# Tuning an antibody Fv against a SocA-like Panacea domain protein

The target is an antitoxin SocA-like Panacea domain-containing protein from Bacillaceae: MNMVYSAMDVANYIIQQSLANEKPISNLKLQKILYYLQARYLVDYGKPLFNDDIQKWKYGPVVKSVYHEYKNYGSSAIRNVSSILNVETDDAGKIKDIRFEPFDDSCLLPSDKDIIFETVKNLNKFGAFELVGFTHEHSIWKDHEREILLNISEPYTTKEIEDFFKNNKQEQIWLH

The starting antibody Fv is: VH: QVQLVQSGAEVKKPGSSVKVSCKASGGTFGTELFSWVRQAPGQGLEWMGGILPSIGKANYAQKFQGRVTITADESSAYMELSSLRSEDTAVYYCATDQKIDYFYLLKYWGQGTLVTVSS VL: DIQMTQSPSTLSASVGDRVTITCRASQNLIDAIAWYQQKPGKAPNLLIYKASTLHTGVPSRFSGSGSGTEFTLTISSLQPDDLATYYCQQLFEDDTFGQGTKVEVK

Numbering is sequential along each chain. Nothing here is measured: the structures are computed, and each swap's effect is inferred from how a model judges the interface.

Initially, heavy-chain L33, L52, I55 and Y104 cover a helical target patch spanning W141 to L150, while heavy-chain K57 rests against target I152. Heavy-chain Y102 and F103 meet target F129 and Y59, respectively. Light-chain E93 and D95 make polar contacts with K58, in a target loop. This design is our running best until a candidate beats it.

## Candidate 1

Heavy-chain L33W/Y104H — predicted call: far worse. Heavy-chain L33 lay against target L149 and L150, and heavy-chain Y104 against target W141, E145 and L149. The variant cannot be placed reliably, so crowding by tryptophan or poorer nonpolar cover from histidine remains a guess.

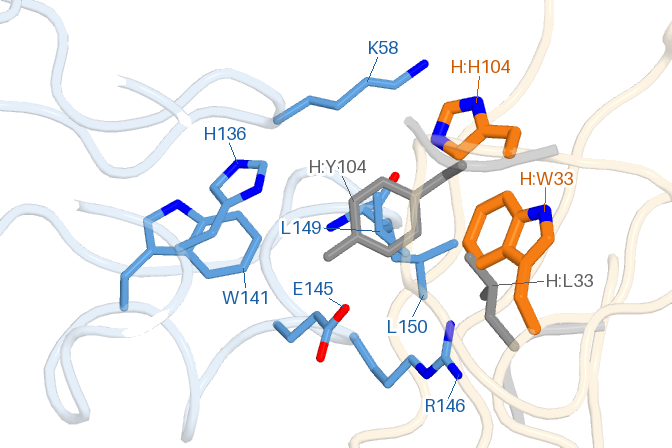
Heavy-chain L33W/Y104H is overlaid on the earlier pose near target W141, E145, L149 and L150, with old side chains gray, new ones orange and target residues blue. Each close-up shows one of several predicted models, with close polar atoms joined by dashes; a bond that most other predictions lack is treated as absent in the text.

## Candidate 2

I'd call heavy-chain K57W/K99T with light-chain L91Y a big loser for predicted binding. The lysine lying against target I152 goes, along with residues that only graze target H136, E145 and Y59. Without a trustworthy pose, I can't apportion blame.

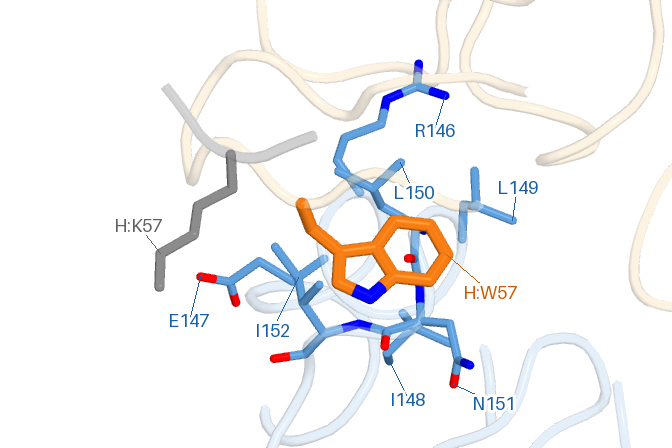
Heavy-chain K57W is overlaid on the earlier pose beside target R146 through I152.

## Candidate 3

By the model's reckoning, heavy-chain Y104F with light-chain E93D binds more strongly than the running best. Without its hydroxyl, the ring gives up a hydrogen bond to target E145 and settles against R146 and L149, while heavy-chain K99 closes on target E145. The shorter aspartate keeps the backbone hydrogen bond to target K58 but loses the bond to Y67, and light-chain D31 gains one to target Y59. Lysine may suit the glutamate better, though neither swap is isolated. Both carry forward.

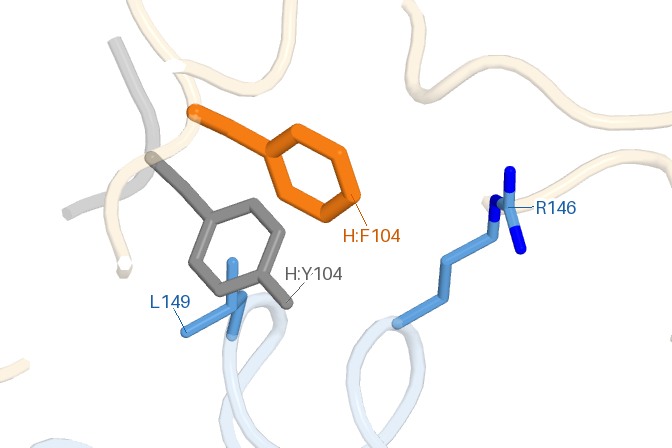
Heavy-chain Y104F appears by target R146 and L149, with the old binder overlaid on the new pose.

## Candidate 4

Heavy-chain K57M/K99Y greatly weakens predicted binding. No reliable pose emerges, but tyrosine cannot reproduce the salt bridge from heavy-chain K99 to target E145. Changing the lysine beside target I152 may also contribute.

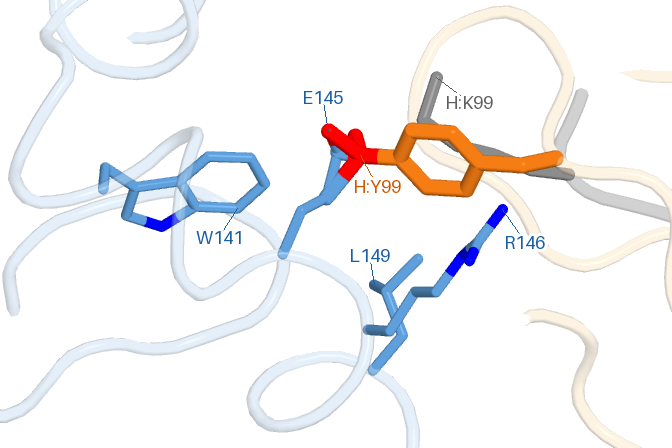
Heavy-chain K99Y is shown with target W141, E145, R146 and L149.

## Candidate 5

Heavy-chain K57Q/F104Y — predicted call: far worse. The old residues touched target I152, R146 and L149; the new placement is uncertain. Since the starting design accommodates this tyrosine, I suspect the glutamine, although the background has changed.

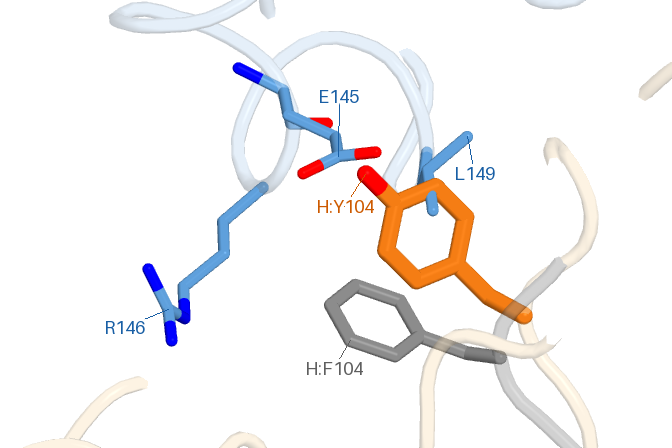
Heavy-chain F104Y is overlaid on the earlier pose near target E145, R146 and L149.

## Candidate 6

I'd call heavy-chain I55P with light-chain F92V a major loss for modelled binding. The isoleucine leaned on target E147 and the phenylalanine on target Y59. Proline could distort CDR-H2 and valine offers less surface, but there is no dependable pose to check against.

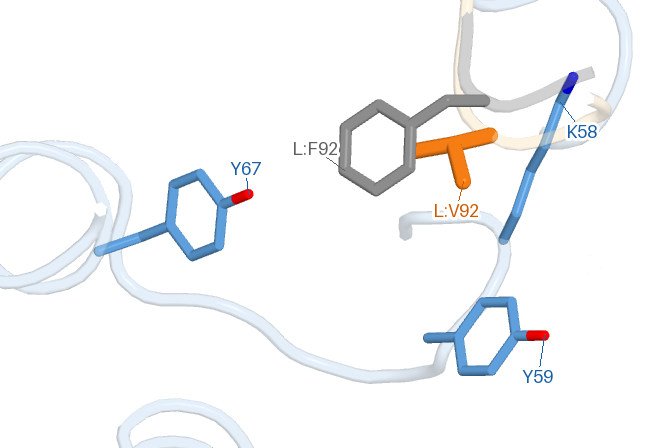
Light-chain F92V is shown with target K58, Y59 and Y67.

## Candidate 7

By the model's reckoning, light-chain N28R/F92N/D95R binds much more weakly than the running best. The original residues met target G74, Y59 and, faintly, K58. The complex is unresolved; losing the ring and putting positive charge near target K58 are both plausible costs.

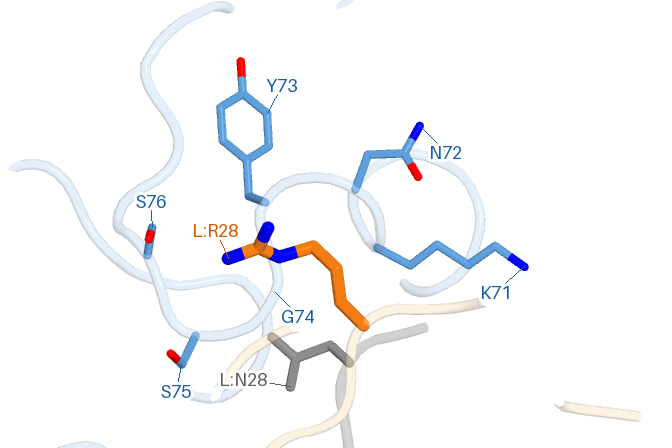
Light-chain N28R appears beside target K71 through S76.

## Candidate 8

Heavy-chain F103Y with light-chain N28Y/F92K sharply weakens predicted binding. The replaced residues sat by target Y59 and G74, and again no convincing pose forms. Every candidate removing light-chain F92 has suffered, suggesting that target Y59 favors an aromatic neighbor, though other swaps always came along.

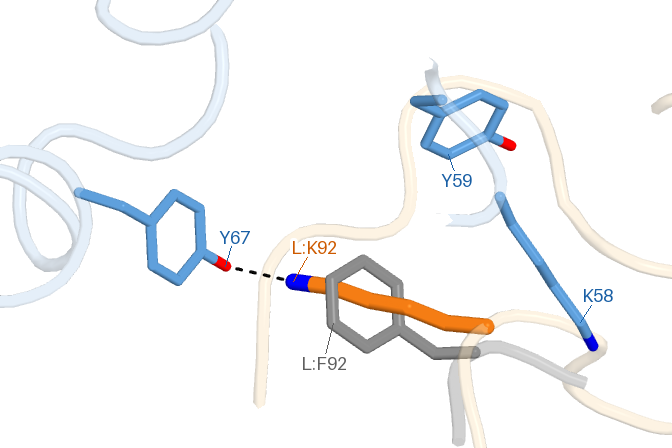
Light-chain F92K is shown with target K58, Y59 and Y67.

## Candidate 9

Light-chain L29I — predicted call: better. Either isomer only brushes target Y59, so direct contact doesn't explain it. Light-chain D93 gains a hydrogen bond to target N151, perhaps because the altered branching adjusts the neighboring loops. The swap carries forward.

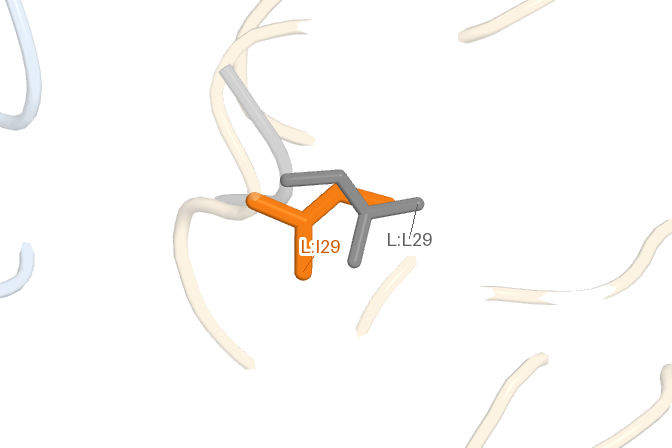
Light-chain L29I is shown with no target residue close enough to draw.

## Candidate 10

I'd call heavy-chain D97L a big loser for predicted binding. The aspartate had no persistent target contact, whereas leucine reaches target L149. That looks chemically sensible, but the pose shifts: heavy-chain N59 leaves target I152, and heavy-chain Y102 trades target Y59 and H136 for F129. The rearrangement may cost more than the new contact earns.

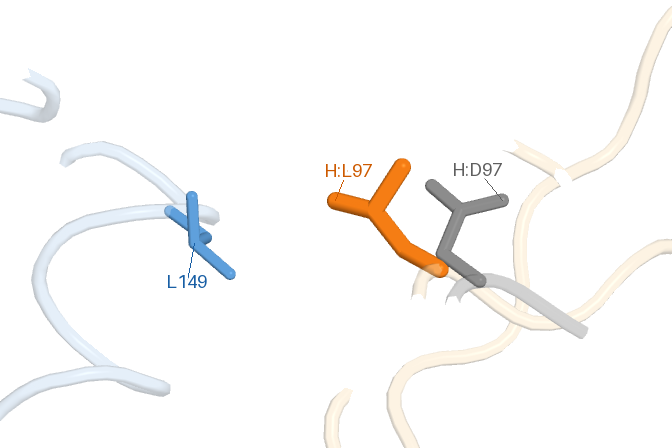
Heavy-chain D97L appears by target L149, with the old binder overlaid on the new pose.

## Candidate 11

By the model's reckoning, heavy-chain K99R/Y102K with light-chain L91E is a far weaker binder than the running best. Arginine preserves the salt bridge to target E145, and glutamate the backbone bond to target K58. The new lysine contacts target H136, W141 and E145 but misses Y59, and light-chain D93 loses its bond to target N151. The missing ring or poorly accommodated charges could be responsible.

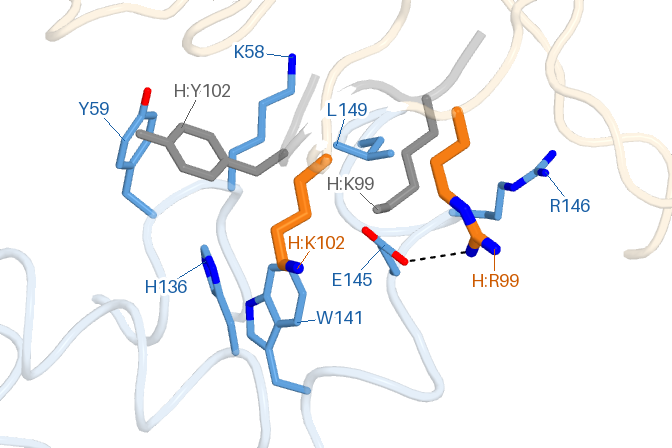
Heavy-chain K99R/Y102K is shown with target Y59, H136, W141, E145 and L149.

## Candidate 12

Heavy-chain L33V/D97L/F103G greatly strengthens predicted binding. Valine touches target R146 and L150, leucine covers L149, and glycine relinquishes Y59. Around them, heavy-chain K99 reaches target W141, heavy-chain Y102 hydrogen-bonds to target E137, and heavy-chain F104 exchanges target R146 for K58.

Heavy-chain D97L alone was very costly, so context matters. My inference is that one or both smaller residues make room for the leucine and let CDR-H3 resettle. All three swaps carry forward.

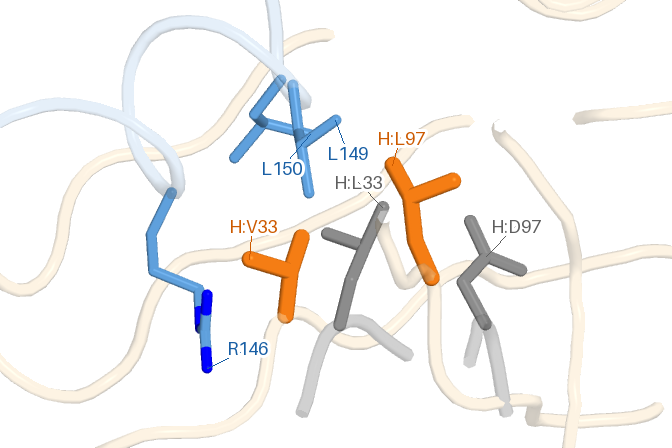
Heavy-chain L33V/D97L is shown with target R146, L149 and L150.

## Candidate 13

Heavy-chain G30K/K107L with light-chain I33L — predicted call: no real difference. None of these positions consistently touches the target before or after, which probably explains their tolerance. The running best stays.

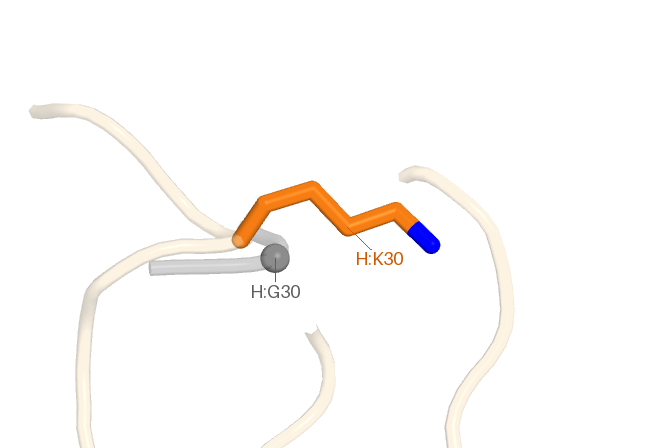
Heavy-chain G30K is shown with no target residue close enough to draw.

## Candidate 14

I'd call heavy-chain T31N with light-chain D31K a loser for predicted binding. Asparagine retains the backbone hydrogen bond to target R146, while the light-chain bond to target Y59 now runs through backbone. Elsewhere, the salt bridge to target E145 and the hydrogen bond to N151 disappear, apparently outweighing a new bond from light-chain N28 to target G74.

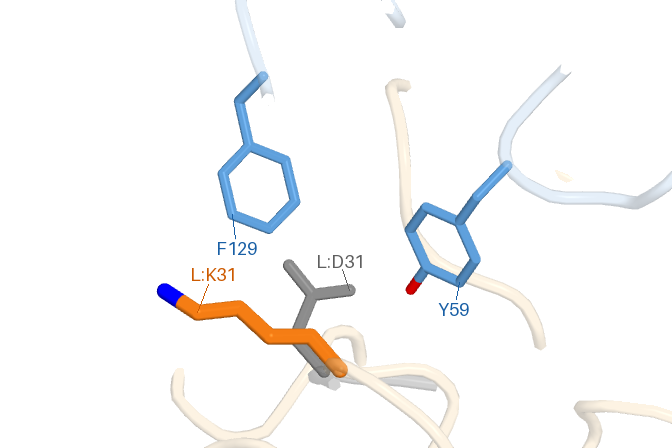
Light-chain D31K is shown with target Y59 and F129.

## Candidate 15

By the model's reckoning, heavy-chain G50M with light-chain D31V binds far more weakly than the running best. Methionine presses against target L150, which glycine scarcely reached, but heavy-chain V33 loses that contact. The light-chain valine replaces a hydrogen bond to target Y59 with nonpolar contact to Y59 and F129. Heavy-chain Y102 moves from target H136 toward F129, and the salt bridge to target E145 breaks. The added hydrophobic contacts seem to displace better ones.

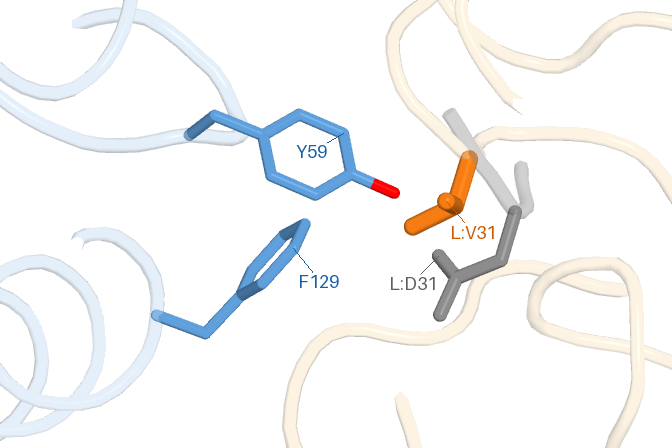
Light-chain D31V is shown with target Y59 and F129.

## Candidate 16

Heavy-chain T31R/I51L with light-chain L91V severely weakens predicted binding. Local contacts explain little: the backbone bonds to target R146 and K58 persist, as does the glancing touch on L150. The damage looks indirect, since heavy-chain K99 loses its salt bridge and heavy-chain Y102 abandons target H136 and E137 for F129.

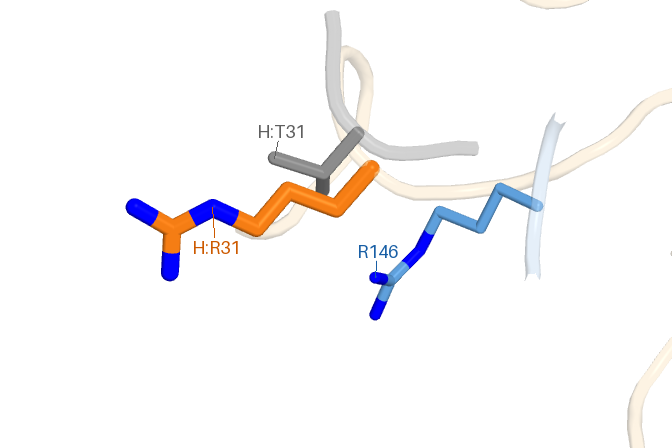
Heavy-chain T31R is shown with target R146.

## What this target wants

The best design is candidate 12, carrying heavy-chain L33V/D97L/F103G/Y104F and light-chain L29I/E93D. It has a confidently modelled interface and is predicted to bind far better than the start.

Its sequence is: VH: QVQLVQSGAEVKKPGSSVKVSCKASGGTFGTEVFSWVRQAPGQGLEWMGGILPSIGKANYAQKFQGRVTITADESSAYMELSSLRSEDTAVYYCATLQKIDYGFLLKYWGQGTLVTVSS VL: DIQMTQSPSTLSASVGDRVTITCRASQNIIDAIAWYQQKPGKAPNLLIYKASTLHTGVPSRFSGSGSGTEFTLTISSLQPDDLATYYCQQLFDDDTFGQGTKVEVK

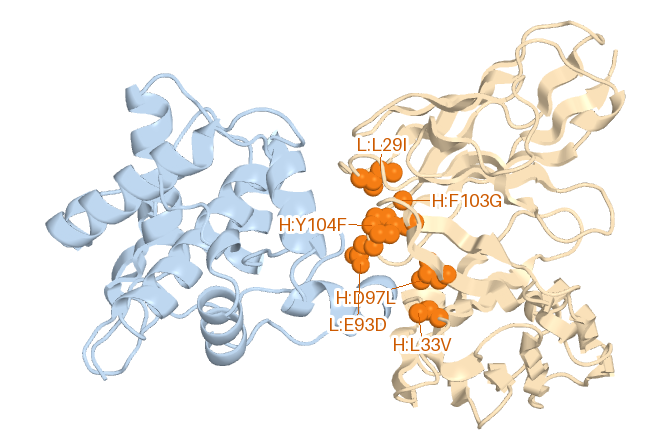
The whole final complex shows the target in pale blue, the binder in pale orange and side chains changed from the start as orange spheres.

The predictions favor well-fitted hydrophobic side chains over target R146, L149 and L150: heavy-chain V33, L97 and F104, accompanied by glycine at heavy-chain 103. Alongside, they favor heavy-chain K99 pairing with target E145, and heavy-chain Y102 against target H136 while bonding to E137. Around target Y59 they favor aromatic light-chain F92 and hydrogen-bonding light-chain D31, with light-chain D93 reaching target N151. Heavy-chain K57 also looks worth keeping, although most of these preferences come from combined swaps.

They disfavor adding bulk near target L149 and L150 without making room, and swaps that break the E145 salt bridge or draw heavy-chain Y102 toward target F129. A new contact here has to be weighed against those it displaces.